Designing a nanobody against a HigB family toxin

The target is a type II toxin-antitoxin system HigB family toxin from a Verrucomicrobiota bacterium.

Target sequence: MRIIKEKFLRDSAEQYPKAAKYLAAWVKTVRSAAWRNLTEVRAAYPSADMVQAASKKPVIVFNVCGNTYRLIVAMHFNRQTAYTLRFLTHAEYTKDTWKDEL

Starting nanobody, numbered sequentially along the chain: EVKLVESGGGLVQPGGSLRLSCAASGSISSFELVGWYRQTPGKQRDLVADIDSDGEIYYGDSVKGRFTISRDNTKNTVYLQMNSLKPEDTAVYYCYGYDGRINEYWGQGTQVTVSS

In silico complex, binder last:
Amino acid sequence: MRIIKEKFLRDSAEQYPKAAKYLAAWVKTVRSAAWRNLTEVRAAYPSADMVQAASKKPVIVFNVCGNTYRLIVAMHFNRQTAYTLRFLTHAEYTKDTWKDEL
Amino acid sequence: EVKLVESGGGLVQPGGSLRLSCAASGSISSFELVGWYRQTPGKQRDLVADIDSDGEIYYGDSVKGRFTISRDNTKNTVYLQMNSLKPEDTAVYYCYGYDGRINEYWGQGTQVTVSS
């Protein structure tokens, strides 16, 4: 799958060095993947969860370094494209304000 | 609402060149991704090229080395320079935009015909 705004992940890894190894591995896995649905995503990332934004559009949430961070991604399976949207601390994620922005 | 309007399509001979333009009614700097798809009758829209807000560019394999995408934020326009055109490049070309709120935007399309 193609990753849009991959620089955003490099910038997130610079800001949060504990996530750098996970994000590098995530990029490699997603680039080589041809996922067609959430079930296939969960085969590689069992804790991945689909959440609706305020716009009612689905996003996929990945747990990074256990529950320390959350990576928010819009995946368009029919176009094989992953849009990187947010990288949040657990505290930022639980406030749910990011849902209103999307 | 942001609107995308393509121009520059037409008839060209094989080996020729054509430049497409896509003008946005809003600022193109508000898009996380902007680019071009093409469609032939009875087929899905295929990605031709795009450029993200960080300046990272992607080309489809069939156009890499022949087509060049660029954007001019001061003119609020994205361009597709198409060189060494082939009959297989014949399609309707659509401007495409994606914003940071998961909204997708499509132009009405411009016809490109490559024929002797």

Every structure and outcome here comes from computational prediction, and none was measured.

1. Problem: Is the D50→N + Y58→S mutant predicted to bind more strongly than the starting nanobody? Solution: No, it is predicted to be weaker. In CDR2, D50 forms a salt bridge with target R2, and Y58 rests against the same arginine. The mutant gives up both the charge and the ring, and the model cannot place it reliably. Either loss could be responsible, and the starting design stays.

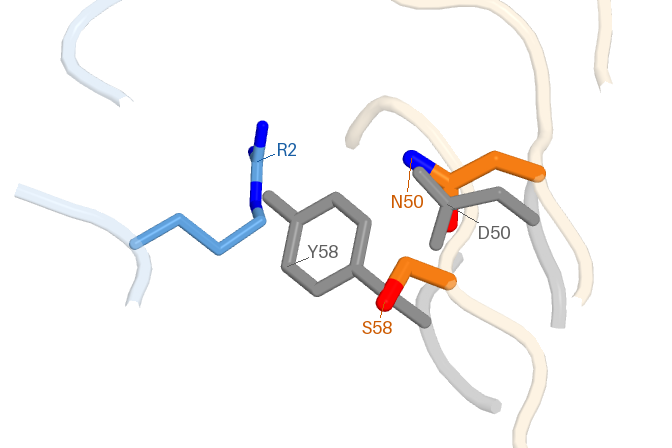
D50→N + Y58→S beside target R2, with old side chains in gray, new ones in orange and target residues in blue. The close-ups each come from a single predicted structure, whose polar contacts are dashed; some don't hold up in repeat predictions, and the text doesn't count them.

2. Problem: State how L33→Y alters the modelled interaction. Solution: It is greatly diminished, so L33 stays. This CDR1 leucine lies against target I4 and Y83, whereas the mutant has no dependable binding geometry. A larger, more rigid side chain may not fit this hydrophobic patch.

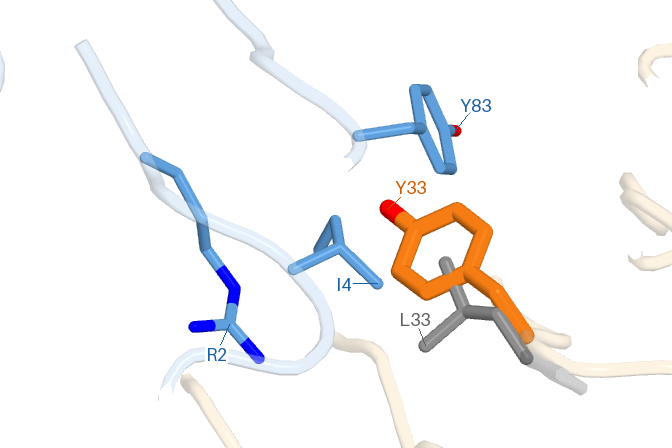
L33→Y with target R2, I4 and Y83.

3. Problem: What is the expected affinity change for E32→W? Solution: A predicted increase. E32 in CDR1 forms a salt bridge with target K5, while tryptophan lies across target K5, T84 and L85. Binder Y98 also gains packing and a hydrogen bond with target H76, although D52 loses its packing on target K5 and Y96 its hydrogen bond to target Y83. Nonpolar contact seems worth more here than the charge pair. This mutant becomes the best design so far.

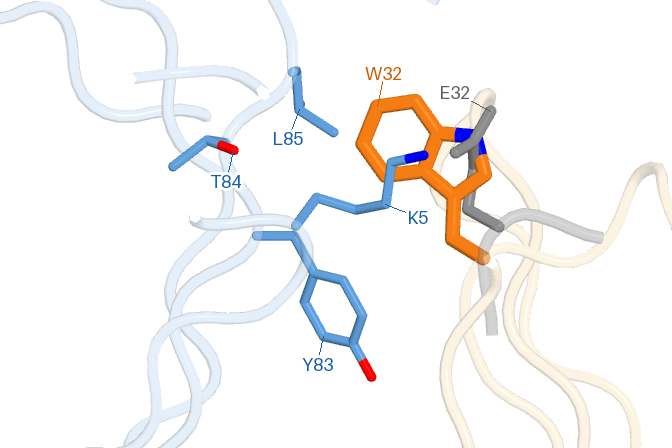
E32→W with target K5, Y83, T84 and L85.

4. Problem: Is S53→T predicted to strengthen the best design so far? Solution: No, it is expected to bind about as well, and S53 stays. Either hydroxyl at this CDR2 position hydrogen bonds to target K5. Binder D54 loses its salt bridge to that lysine at no evident cost.

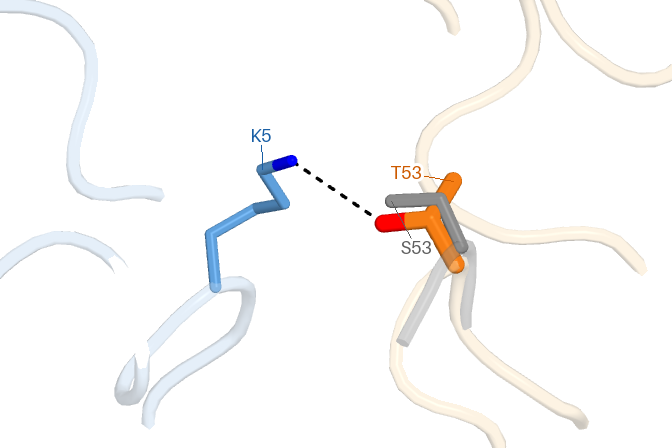
S53→T with target K5.

5. Problem: State how D54→K alters the modelled interaction. Solution: It is sharply diminished, and the mutation is dropped. D54 in CDR2 touches target K5 and K7 and pairs with the charge of K5. The mutant cannot be placed with confidence. Since the previous mutant tolerates losing that salt bridge, the likelier trouble is a new positive charge beside two target lysines.

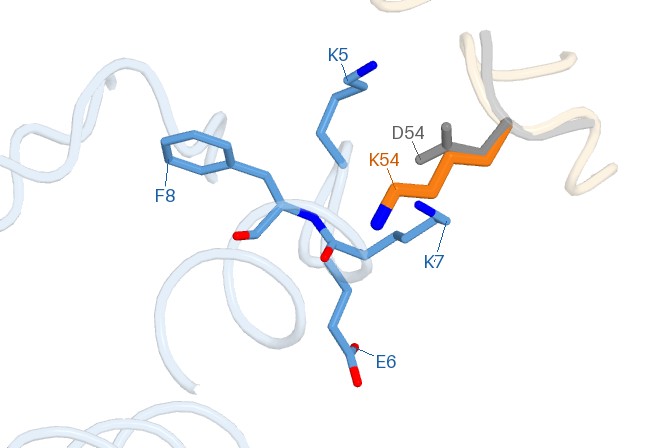
D54→K laid onto the earlier design's pose, with target K5, E6, K7 and F8.

6. Problem: What is the expected affinity change for D52→E + E56→V? Solution: An increase is predicted. In CDR2, D52 only grazes target I4 and K5, but the longer glutamate packs against I4 and hydrogen bonds to the K5 backbone. Binder position 56 makes no lasting contact before or after. Binder W106 gains contact with target R79, while D54 loses its salt bridge to target K5 and its packing on target K7. The reach of E52 is a plausible cause, though neither mutation is tested alone. Both are carried forward.

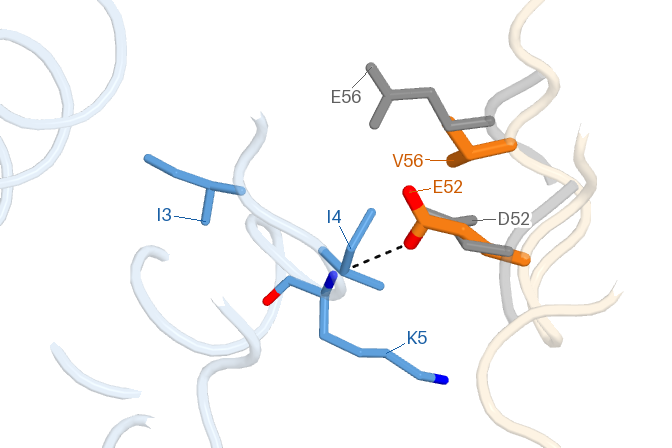
D52→E + E56→V with target I3, I4 and K5.

7. Problem: Is the G100→M mutant a stronger binder in the model? Solution: No, its predicted binding is about the same, so G100 stays. Like glycine, methionine at this CDR3 position merely brushes target L102, apparently finding little surface to cover. The contact of binder W106 with target R79 disappears without a clear penalty.

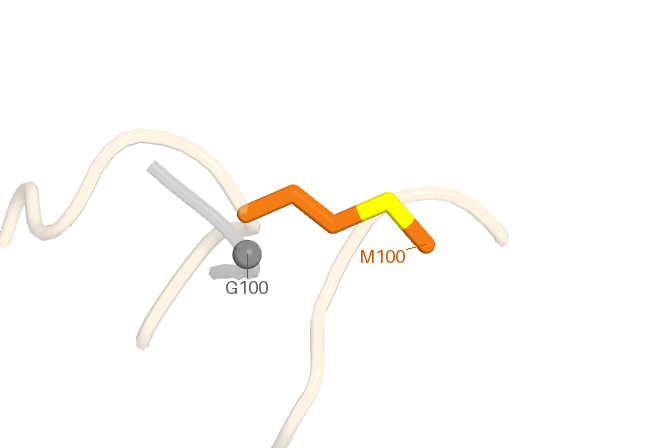
G100→M, with no target residue near enough to draw.

8. Problem: State how L33→F alters the predicted interaction. Solution: It is greatly diminished, and L33 is retained. Leucine sits against target Y83, and the phenylalanine mutant finds no convincing pose. Phenylalanine lacks the hydroxyl of the tyrosine tried earlier, so their shared setback points to the size or shape of the ring.

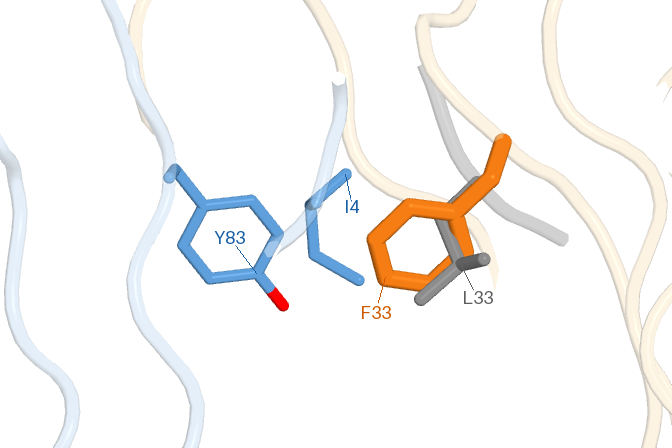
L33→F with target I4 and Y83.

9. Problem: What is the expected affinity change for Y98→A? Solution: A large predicted decrease, so Y98 stays. This CDR3 tyrosine packs against target H76 and Y83 and hydrogen bonds to H76, while alanine keeps only the Y83 contact. Binder R101, I102 and N103 all lose hydrogen bonds to target K57. New bonds from Y96 to target R79 and Y83, and from R101 to the target D100 backbone, do not compensate. The tyrosine may both grip the target and position the rest of its loop.

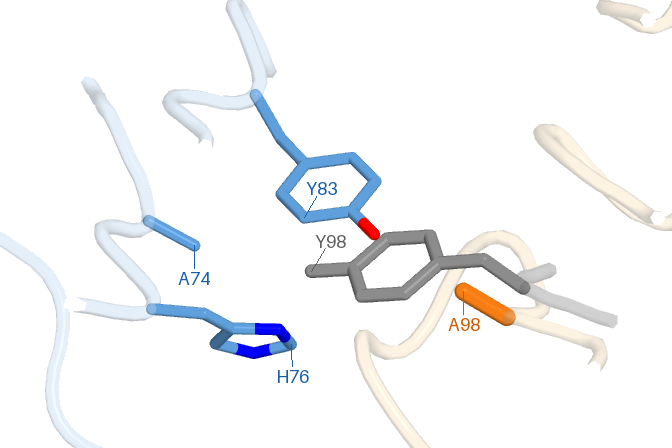
Y98→A with target A74, H76 and Y83.

10. Problem: Is the R101→K mutant expected to bind more tightly? Solution: No, it is predicted to bind about as well, and R101 stays. This CDR3 arginine hydrogen bonds to the backbone of target E101 and, through its own backbone, to target K57. Lysine only skims target K57, E101 and L102, which suggests that those bonds contribute little.

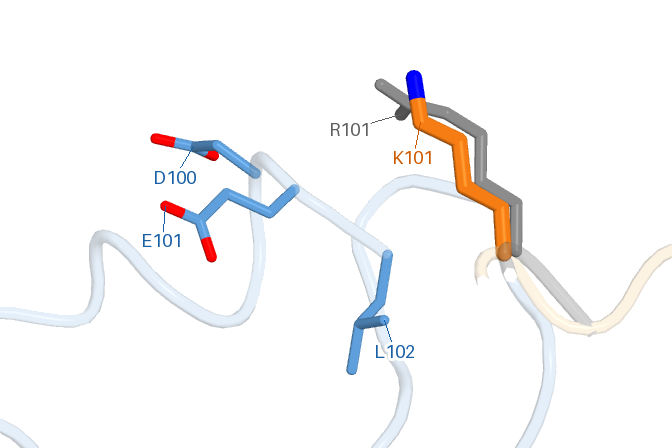
R101→K with target D100, E101 and L102.

11. Problem: State how Y58→R + E104→G alters the modelled interaction. Solution: It is much diminished, and neither mutation is kept. R58 still lies against target R2, as the tyrosine does, but brings two positive charges together. In CDR3, glycine removes the salt bridge from E104 to target R79 and offers no stable contact instead. Binder R101 also loses its bond to target K57, and I102 its contact with target A74. Repulsion and the lost charge pair could both matter, but their effects cannot be separated.

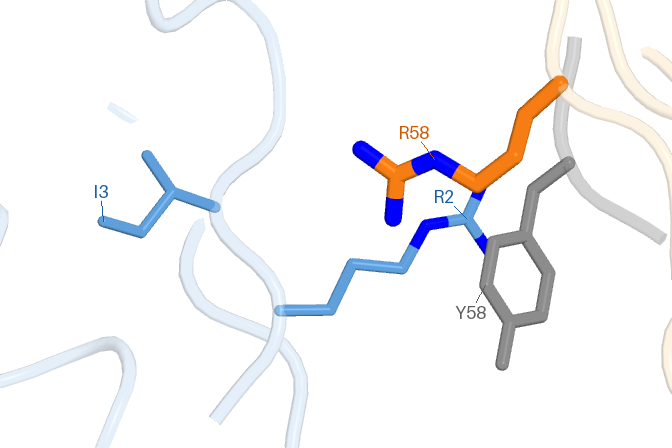
Y58→R with target R2 and I3.

12. Problem: What is the expected affinity change for Y98→I? Solution: A large decrease is predicted, so Y98 again stays. Like alanine, isoleucine touches target Y83 but loses the packing and hydrogen bond with target H76. The backbone bonds from binder R101 and I102 to target K57 vanish, as does the contact of L33 with target Y83. R101 gains contact with target L102, and I102 with target Y83, to little effect. Hydrophobic bulk alone seems unable to replace tyrosine's ring and hydroxyl.

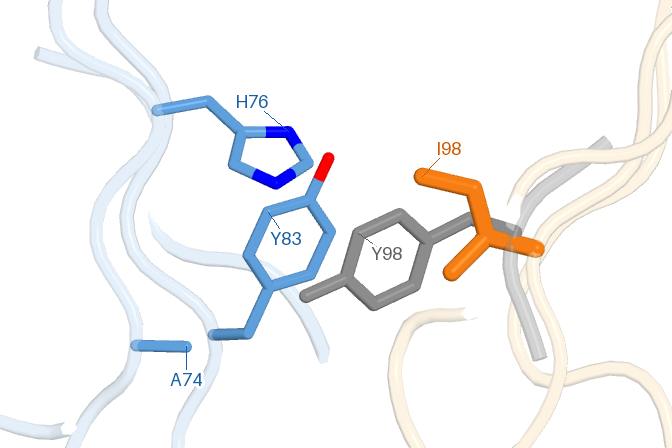
Y98→I with target A74, H76 and Y83.

13. Problem: Is the D50→R mutant predicted to be a stronger binder? Solution: No, it is predicted to be far weaker and is set aside. The acid that pairs with target R2 becomes another arginine, and no trustworthy pose emerges. Charge repulsion, perhaps with crowding, is the likely reason.

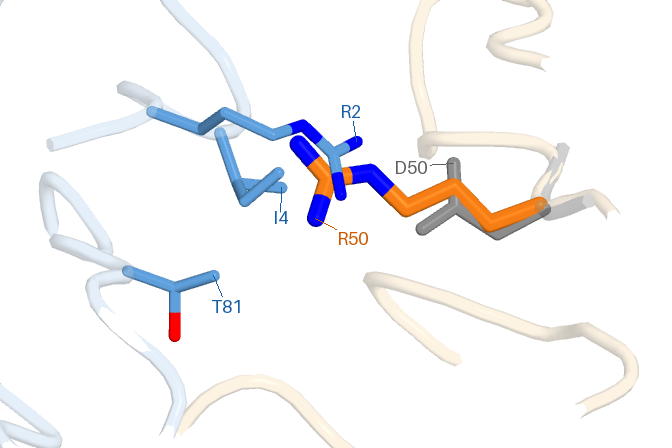
D50→R laid onto the earlier design's pose, with target R2, I4 and T81.

14. Problem: State how D50→L alters the computed interaction. Solution: It is diminished, and D50 stays. Leucine loses the salt bridge to target R2 and makes no consistent contact of its own. Binder R101 lets go of target K57, and I102 of target A74, while Y58, Y96 and E104 gain contacts with target I4, Y83 and H76, respectively. Every mutant lacking D50 fares worse, which suggests that its negative charge matters.

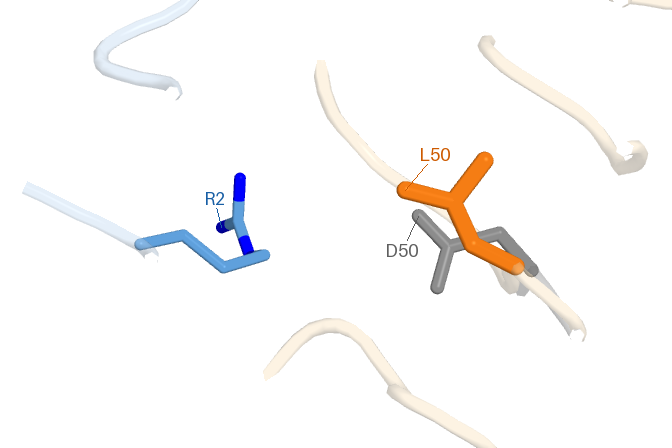
D50→L with target R2.

15. Problem: What is the expected affinity change for W32→I? Solution: A predicted increase. Isoleucine keeps the contact with target K5 and trades target T84 and L85 for Y83. Binder R101 gains a hydrogen bond to the target D100 backbone and loses one to target K57. Position 32 appears to favor nonpolar packing, with a compact branched side chain fitting better than a broad ring. I32 joins E52 and V56 in the best design so far.

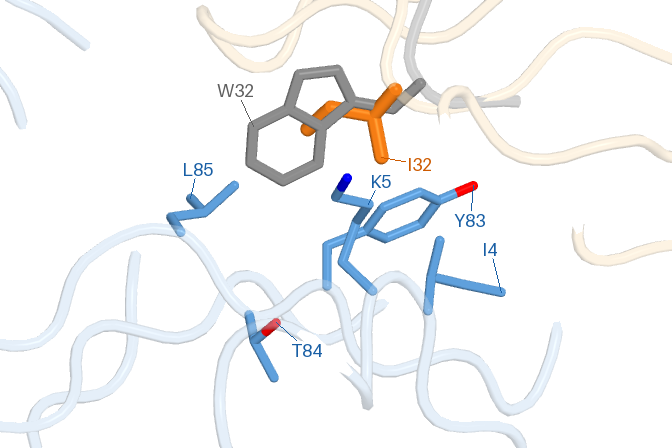
W32→I with target I4, K5, Y83, T84 and L85.

16. Problem: Is the E52→F mutant expected to be a stronger binder? Solution: No, its predicted binding is far weaker, so E52 stays. Glutamate lies along target I4 and hydrogen bonds to the target K5 backbone, whereas the mutant's placement is uncertain. A phenyl ring cannot make that bond and may be too bulky for the site.

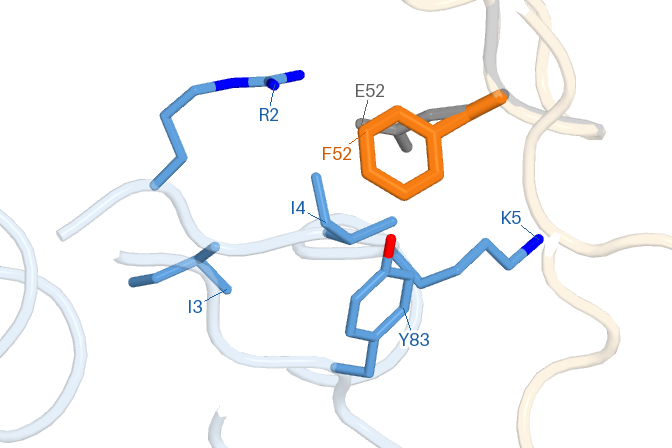
E52→F laid onto the earlier design's pose, with target R2, I3, I4, K5 and Y83.

17. Problem: State how L33→Y + N103→S alters the modelled interaction. Solution: It is greatly diminished, and both mutations are dropped. Y33 contacts target I4, where leucine contacts target Y83. In CDR3, serine preserves the hydrogen bond from position 103 to target K57. Binder E52 gains a salt bridge with target R2, and R101 loses its bond to the target D100 backbone. L33→Y is the likelier cause, given its earlier effect alone, though N103→S is never tested separately.

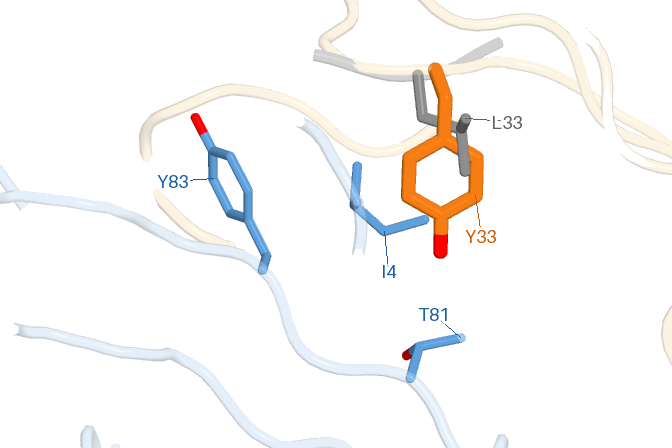
L33→Y with target I4, T81 and Y83.

The best design overall is mutant 15, which carries E32→I + D52→E + E56→V and is predicted to bind far better than the starting nanobody, with a confidently modelled interface.

Final sequence: EVKLVESGGGLVQPGGSLRLSCAASGSISSFILVGWYRQTPGKQRDLVADIESDGVIYYGDSVKGRFTISRDNTKNTVYLQMNSLKPEDTAVYYCYGYDGRINEYWGQGTQVTVSS

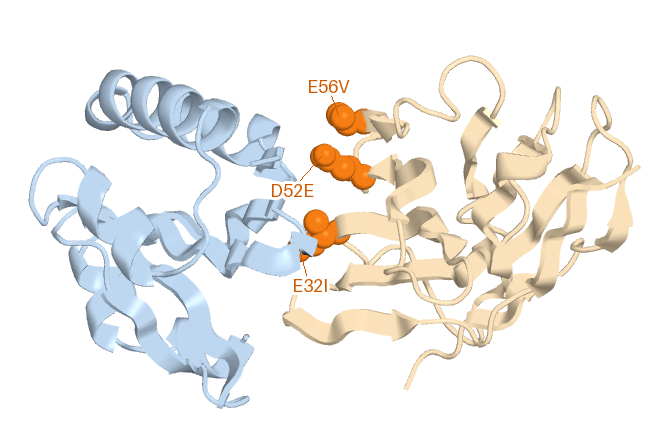
The final complex, with the target in pale blue, the binder in pale orange and side chains that differ from the start as orange spheres.

The predictions favor aliphatic side chains in CDR1, with I32 against target K5 and Y83 and L33 against target Y83. In CDR2 they favor an acid at position 50 to pair with target R2. The best design also has glutamate at 52 to reach target I4 and the K5 backbone, Y58 against target R2, and a small hydroxyl residue at 53 for target K5, where serine and threonine serve about equally.

In CDR3 the predictions favor tyrosine at 98, spanning target H76 and Y83. Binder I102 packs against target K57, A74 and L85, N103 bonds to target K57, and E104 and framework Y37 engage target R79, although no single mutation tests these four. Binder positions 100 and 101 tolerate the changes tried, without gain.

The predictions argue against aromatic rings at binder positions 33 and 52, against alanine or isoleucine at 98, and against removing the acid at 50. They also disfavor positive charge at 50, 54 and possibly 58, which face the target's basic stretch of R2, K5 and K7.